Minibinder design against a VOC domain-containing protein

The target was a VOC domain-containing protein from Leptolyngbyaceae, or possibly one domain of it.

Target sequence: MAQNWSLNAVRVFVSDIENAKIFYCDLLGWVPKEDGRDKGFLLFEAGAVQLVVETVDVEAQQAWKLAGRFTGVSFEVDDVYALYESLVRKGVEFVSIPEAKDWGGVVASFVDPDRNGITIFSSAK

Starting binder sequence: SRRRRRREEALEEWRALFFEHFKLLRERDAESLYEVMKRELEVAVLIGDERLVELAREAVEEMGGASDEEKIELAERYLKLYHREMFQKR

Structure prediction before any mutation:
Amino acid sequence: MAQNWSLNAVRVFVSDIENAKIFYCDLLGWVPKEDGRDKGFLLFEAGAVQLVVETVDVEAQQAWKLAGRFTGVSFEVDDVYALYESLVRKGVEFVSIPEAKDWGGVVASFVDPDRNGITIFSSAK
Amino acid sequence: SRRRRRREEALEEWRALFFEHFKLLRERDAESLYEVMKRELEVAVLIGDERLVELAREAVEEMGGASDEEKIELAERYLKLYHREMFQKR
């Protein structure tokens, strides 16, 4: 009997959960579904999928370099240009200015304190 | 200090020009882009960032003889360089 596969969560690894709270909650304005900082994580709802920001242990970081990666996570937002300006003014580092793509979307990527890269996207319209 | 406050005011003005530059680029307004970029140079001098001044001087020099289409391409190129210089950690 075939298993039913459903994407449950993506994980973003950080070195310091308090710095991550400042970044994801205070700077980005994300509201956690569960604030588990005493256990080394923050849980966010990202539509039907959860995003878990969690501490990486030293051994796992050495073996797999889990923190400091381009995550491949992309969020759809209403207006990449407006969000870019808002976040840059708050001190968030973007990889480059937003770019309109041939396929019609506008994309930009930013990094968190551990240089995990996250992408934002909106339709050109 | 008074010197630090003046530099902070110039940085804030420059950031406003940067975002206006990006807006005009999306509108493809070559004439207004040239005017904003000349102002970016003036404010860069007030900030006192030698690399920013160098970039802004080169930008104004190249823009001065450029066609409208060339101005738009130059404006985009220099906006990316300004982003790297001013909004990425060094």
């Amino acid at each position: 009997m075939a298993q039913n596969w459903s994407l449950n969560a993506v994980r973003v690894f950080v070195s310091d959960i308090e710095n991550a709270k400042i970044f994801y909650c205070d700077l980005l304005g994300w509201v956690p579904k569960e604030d588990g900082r005493d256990k080394g994580f923050l849980l966010f709802e990202a539509g039907a999928v959860q995003l878990v920001v969690e501490t990486v242990d030293v051994e796992a970081q050495q073996a797999w370099k889990l923190a400091g990666r381009f995550t491949g996570v992309s969020f759809e937002v209403d207006d990449v240009y407006a969000l870019y300006e808002s976040l840059v003014r708050k001190g968030v580092e973007f990889v480059s200015i937003p770019e309109a793509k041939d396929w019609g979307g506008v994309v930009a990527s930013f990094v968190d304190p551990d240089r995990n890269g996250i992408t934002i996207f909106s339709s050109a319209k | 200090s008074r010197r630090r406050r003046r530099r902070e005011e110039a940085l804030e003005e420059w950031r406003a020009l940067f975002f206006e530059h990006f807006k005009l680029l999306r509108e493809r307004d070559a004439e207004s882009l040239y005017e904003v970029m000349k102002r970016e140079l003036e404010v860069a001098v007030l900030i006192g960032d030698e690399r920013l001044v160098e970039l802004a001087r080169e930008a104004v020099e190249e823009m001065g003889g450029a066609s409208d289409e060339e101005k738009i391409e130059l404006a985009e190129r220099y906006l990316k360089l300004y982003h790297r210089e001013m909004f990425q950690k060094r």

All structures and outcomes described here were predicted by computation, and none was checked by experiment.

The first round made the replacement F87->Y in helix 4 of the binder, where the phenylalanine had rested against target V88. The predicted effect was strongly negative. The variant could not be placed on the target with confidence. Since tyrosine adds only a hydroxyl, a polar group may have been unwelcome beside this hydrophobic patch.

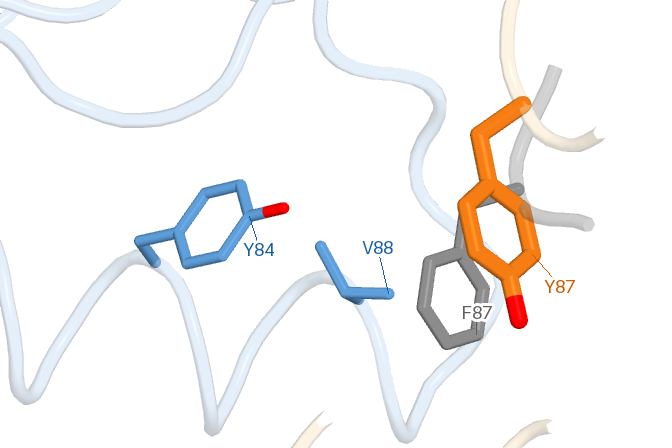
Binder F87->Y with target Y84 and V88, showing the old side chain in gray, the new one in orange and target residues in blue. Only one of the repeated predictions is pictured each time, with dashes for its possible hydrogen bonds; the discussion ignores those that don't recur across predictions.

Round 2 tried F19->N in binder helix 1, where the ring had lain across Y84, E85, V88 and R89 of a target helix. The variant was expected to be a much weaker binder than the parent sequence. No reliable pose emerged, probably because a small, polar asparagine could not cover the surface that the ring had buried.

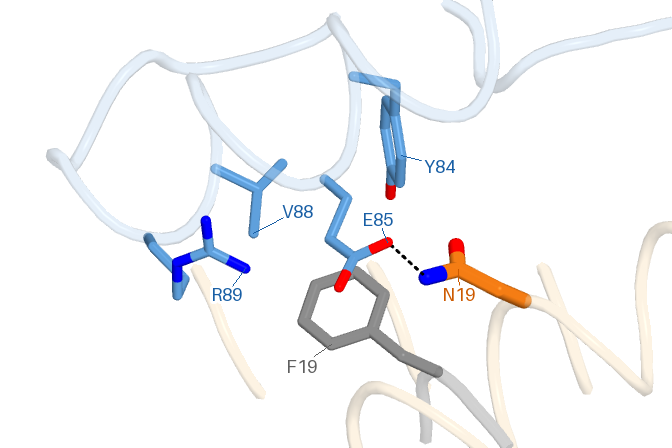
Binder F19->N with target Y84, E85, V88 and R89.

Round 3 combined R26->F in helix 1 with Q88->N in the loop after helix 4. Binder R26 had leaned on target Y81, while Q88 had touched target E93 and hydrogen-bonded to the backbone of F94 and V95. The pair underperformed badly in silico. The model gave no dependable complex, and the loss could not be assigned to either replacement.

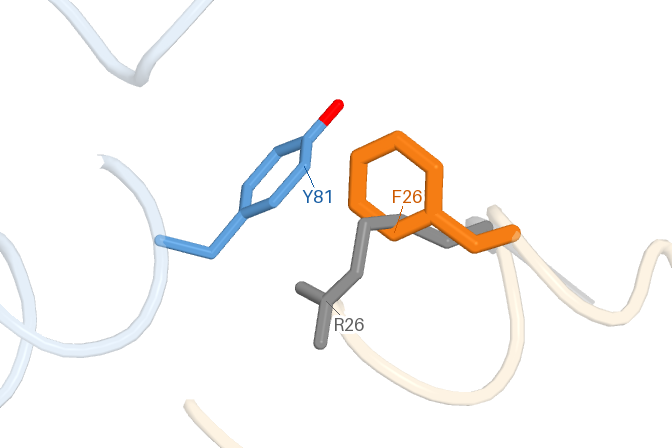
Binder R26->F beside target Y81, with the variant laid onto the earlier design's pose.

In round 4, the binder received R15->N and H83->N. R15, in helix 1, had no steady partner. H83, in helix 4, had nestled among target Y84, F94, S96 and I97, hydrogen-bonding to Y84 and the F94 backbone. The combination was predicted to be deleterious. The pose shifted: N15 met target V88, while N83 touched target S96 and hydrogen-bonded to E99 and the I97 backbone. Binder F18 moved from target Y84 to I97, and binder E12 lost its salt bridge to target R89. The histidine may have held the binder in register, although its role was not isolated.

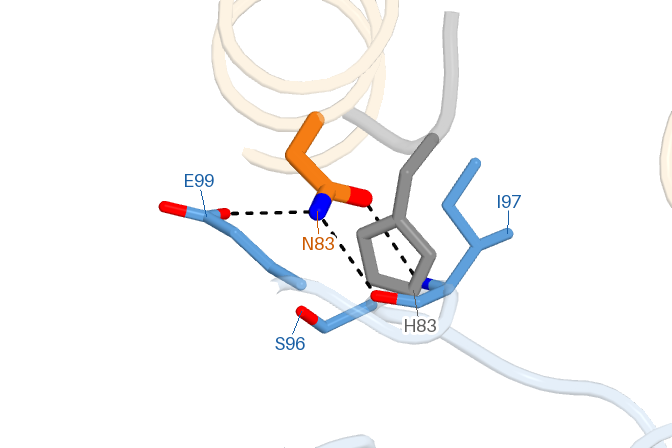
Binder H83->N with target S96, I97 and E99, with the old binder laid onto the new pose.

Round 5 tested F22->L in helix 1, where the ring had contacted target Y81, Y84, I97 and P98. This was predicted to be neutral, and the parent sequence was retained. Leucine reached only Y81 and Y84, suggesting that hydrophobic contact with these tyrosines was enough here.

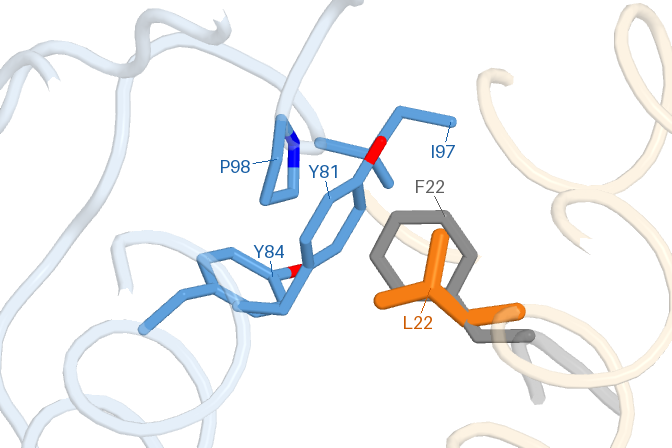
Binder F22->L among target Y81, Y84, I97 and P98.

Round 6 introduced Q88->I at the loop position that had touched target E93 and hydrogen-bonded to the F94 and V95 backbone. The variant outperformed the parent sequence in silico and took its place. Isoleucine only grazed the same residues, so the contacts did not explain the gain, though the glutamine's hydrogen bonds appeared dispensable.

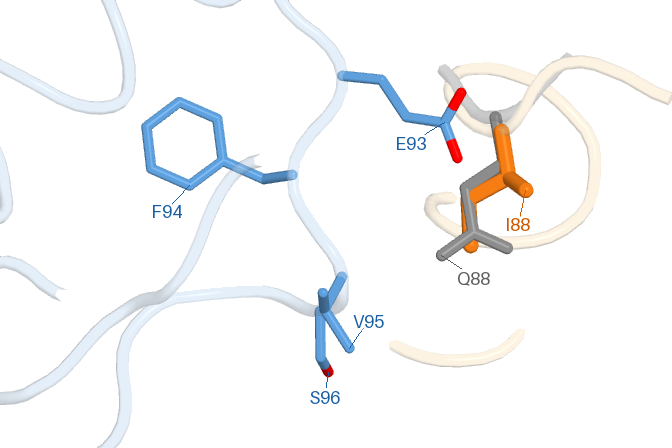
Binder Q88->I with target E93, F94, V95 and S96.

Round 7 paired F19->Y with K89->R. Binder F19 had covered target Y84, E85, V88 and R89, and binder K89, in the loop, had hydrogen-bonded to the backbone of target G91 and, through its own backbone, to E93. Together they were predicted to be highly deleterious. No trustworthy pose was found. Burying a hydroxyl at position 19 may have been costly, but the arginine could also have contributed.

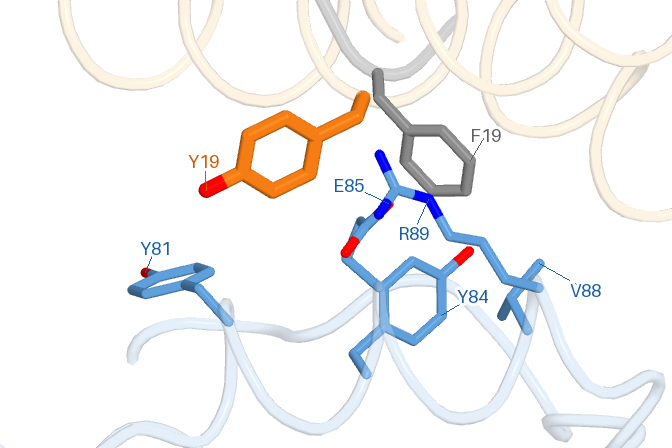
Binder F19->Y with target Y81, Y84, E85, V88 and R89.

Round 8 applied R26->M and I88->K, at one residue that had rested on target Y81 and another that had brushed target E93, F94 and V95. A much weaker binder was expected. M26 still met Y81 and binder F87 gained contact with E93, but K88 found no steady partner, despite the nearby glutamate. Losing the charge at position 26 or the hydrophobic side chain at 88 could each have mattered.

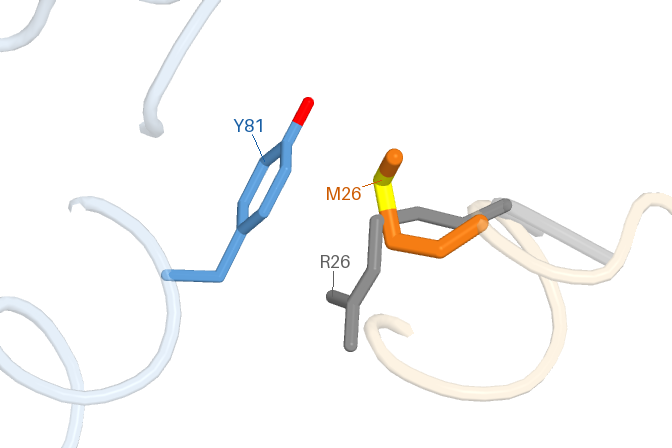
Binder R26->M next to target Y81.

In round 9, F22->L returned alongside E85->H in binder helix 4. F22 had contacted target Y81, Y84, I97 and P98, whereas the binder's E85 had no lasting target contact. The predicted effect was positive, and both replacements entered the parent sequence. L22 touched Y81, Y84 and P98, and H85 made no steady contact. Because F22->L alone had been neutral in an earlier background, removing the glutamate's charge may have helped, but the contacts offered no clear explanation.

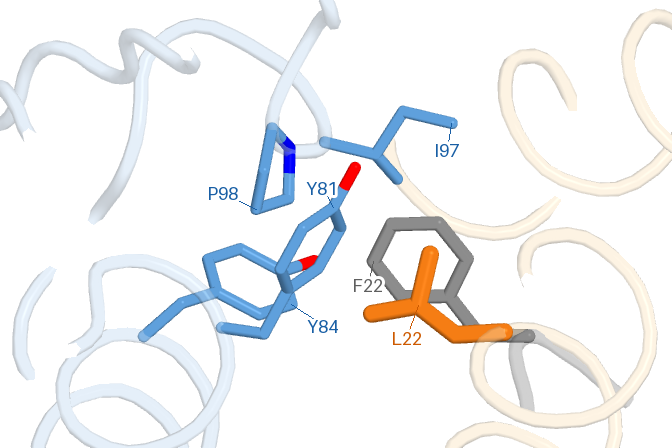
Binder F22->L with target Y81, Y84, I97 and P98.

Round 10 brought A16->M in helix 1 and K89->E in the loop. The alanine had just reached target R89, and the lysine had formed hydrogen bonds with target G91 and E93. This variant underperformed the parent sequence in silico. Neither new residue engaged the target consistently, so the lost loop hydrogen bonds were a plausible cause, though the methionine could not be excluded.

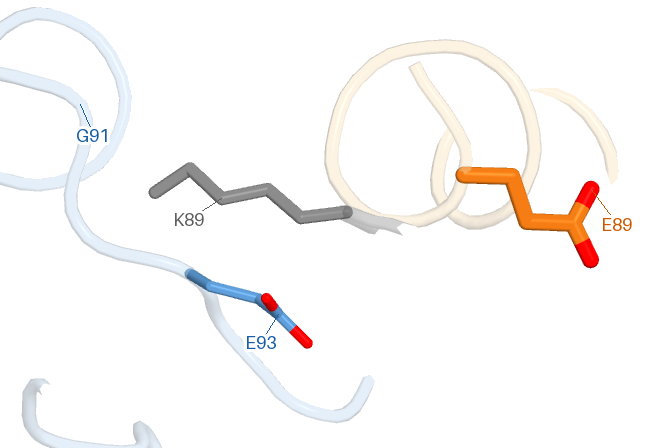
Binder K89->E with target G91 and E93.

Round 11 repeated F87->Y on the updated parent sequence, in which F87 still sat against target V88. The replacement was again predicted to be strongly deleterious. This time tyrosine was modelled on V88, while binder R15 pressed close to target R89. Repulsion between these arginines and the cost of taking the hydroxyl out of water may both have played a part.

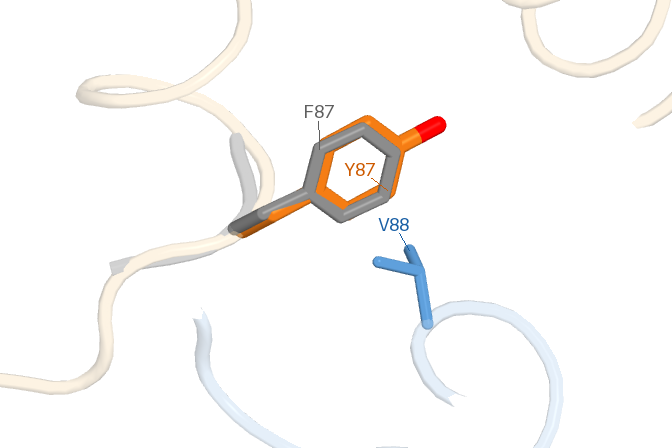
Binder F87->Y beside target V88.

Round 12 joined F19->L to L79->I. Binder F19 had spanned target Y84, E85, V88 and R89, and L79, in helix 4, had lain against target I97. The predicted effect was large and negative. The complex could not be modelled with confidence. Both replacements preserved hydrophobicity, which suggested that size or shape mattered at one or both sites.

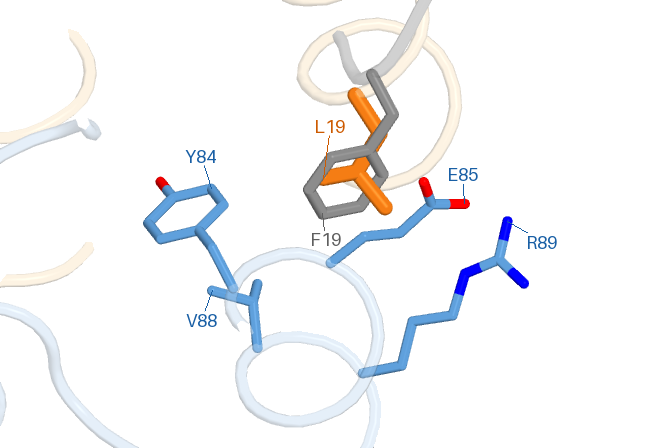
Binder F19->L with target Y84, E85, V88 and R89.

Round 13 made H83->V and K89->E. The histidine had hydrogen-bonded to target Y84 and the F94 backbone while touching S96 and I97, and the lysine had linked the loop to target G91 and E93. The result was expected to be a far weaker binder. It had no reliable pose. Valine's side chain cannot form the histidine's hydrogen bonds, a likely cost, although K89->E may have shared the responsibility.

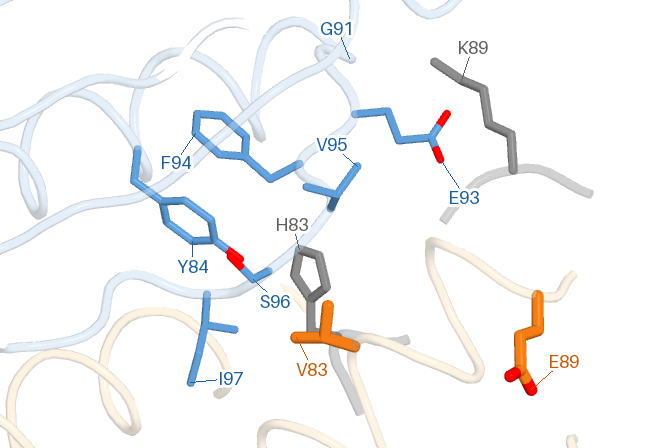
Binder H83->V and K89->E with target Y84, G91 and E93 through I97.

Round 14 tested F19->R alone, at the ring that had covered target Y84, E85, V88 and R89. In silico, it underperformed by a wide margin. The model did not settle on a placement. Arginine could in principle pair with target E85, but it probably put charge over V88 and near R89, where a flat nonpolar face fitted better.

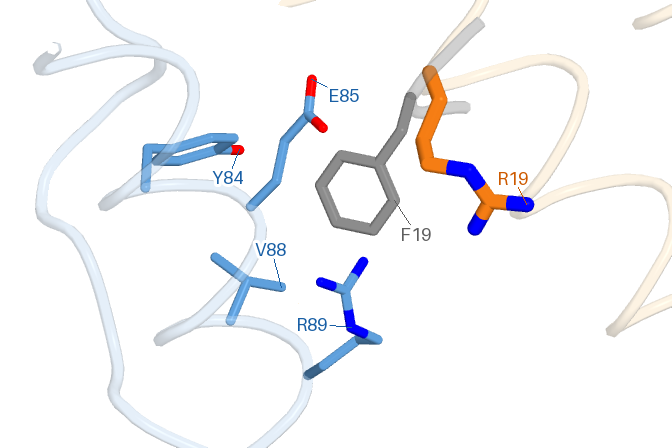
Binder F19->R with target Y84, E85, V88 and R89.

Round 15 introduced R26->W, where the arginine had lain against target Y81. This was predicted to be very deleterious. Tryptophan kept Y81 and also reached target A100, V106 and A124, but binder I88 and K89 lost their contacts with target E93. The extra packing may have come at the expense of the loop, and like the other replacements tried here, it removed a positive charge.

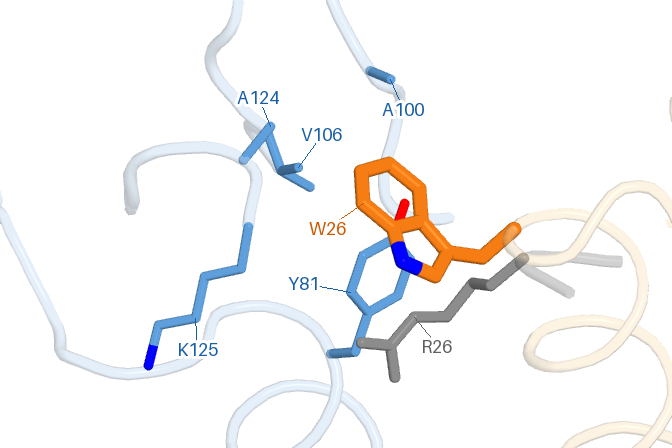
Binder R26->W with target Y81, A100, V106, A124 and K125.

In round 16, F87->V replaced the ring that had rested on target V88. The predicted effect was sharply negative. Valine touched target E93 instead, binder I88 lost E93, and binder H83 lost both its packing and its hydrogen bond with target Y84. Binder R15 also approached target R89. New contacts from binder F18 and L22 to target I97 apparently did not compensate, and the phenylalanine seemed to help seat helix 4.

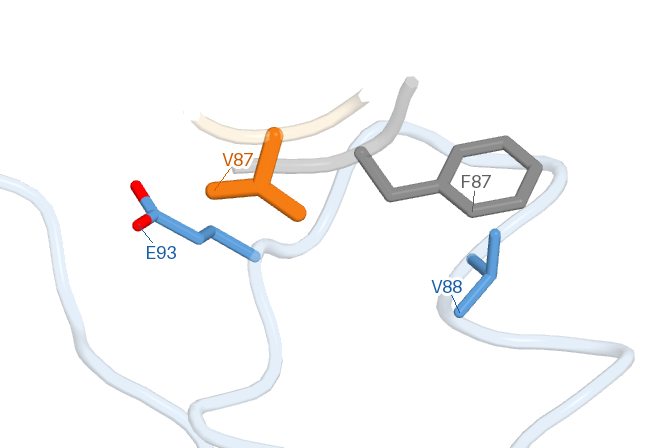
Binder F87->V with target V88 and E93.

Round 17 changed neighbors in helix 1 through R15->I and A16->D. Both old residues had made only glancing contact with target R89. The pair was predicted to be beneficial and was carried into the parent sequence. D16 formed a salt bridge with R89, which I15 still only skimmed. Trading a positive charge for a negative one beside this arginine probably helped, although the replacements were not tested separately. Binder R90 also came near the like-charged target R115.

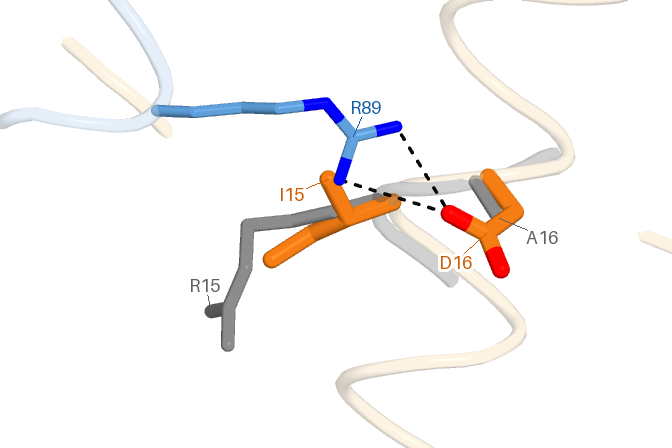
Binder A16->D and R15->I beside target R89.

Round 18 tried L79->T in helix 4, where leucine had contacted target I97. The variant was expected to be a much weaker binder and was not kept. Threonine still touched I97, as did binder L22, but binder K80 lost I97, F18 lost target Y84 and L22 lost target Y81. The smaller, more polar side chain appeared to unsettle packing across both binder helices.

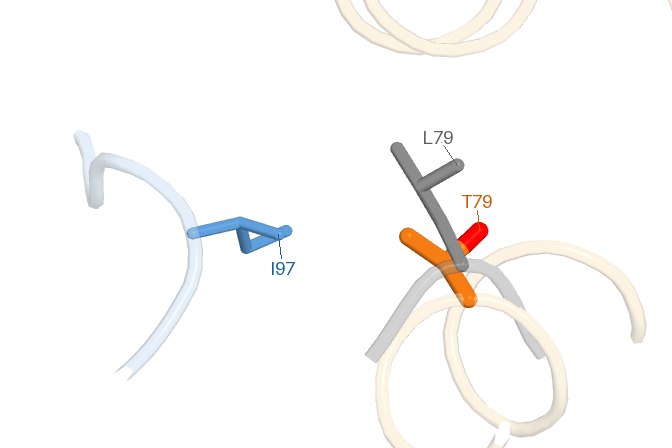
Binder L79->T next to target I97.

The best design was the one from round 17, carrying R15->I, A16->D, F22->L, E85->H and Q88->I. It far outperformed the starting sequence in silico, and its interface was predicted with confidence.

Final binder sequence: SRRRRRREEALEEWIDLFFEHLKLLRERDAESLYEVMKRELEVAVLIGDERLVELAREAVEEMGGASDEEKIELAERYLKLYHRHMFIKR

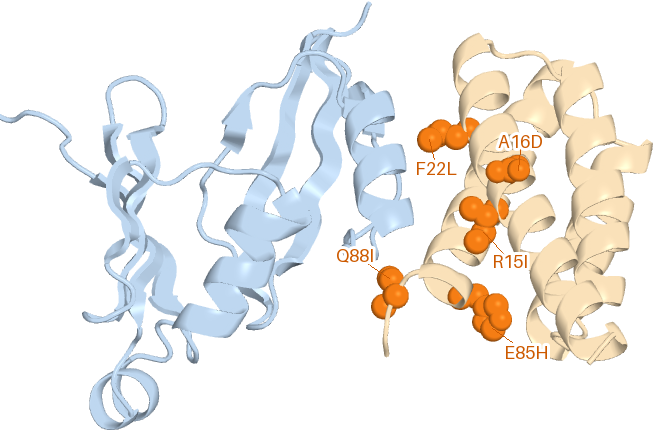
The whole final complex, with the target in pale blue, the binder in pale orange and side chains that differ from the start as orange spheres.

Overall, the predictions favored a binder that covered target Y81, Y84, V88 and I97 with closely fitting, mostly hydrophobic side chains. Phenylalanine was preferred at binder positions 19 and 87, both against target V88, and leucine at 79, against target I97. Histidine at 83 supplied hydrogen bonds to target Y84 and the F94 backbone, and arginine at 26 lay on target Y81. Leucine sufficed at 22, while binder F18 and K80 added packing but were never varied. At the edges, the favored design had an uncharged residue at 15 with an aspartate at 16 facing target R89, isoleucine at 88, and lysine at 89 reaching the target G91 backbone.

The predictions argued against polar or charged side chains at binder position 19, an added hydroxyl or a smaller side chain at 87, threonine at 79, and hydrophobic substitutes for arginine at 26, even one that touched more of the target. Replacing binder H83 or K89 was also disfavored, although that evidence came only from paired replacements.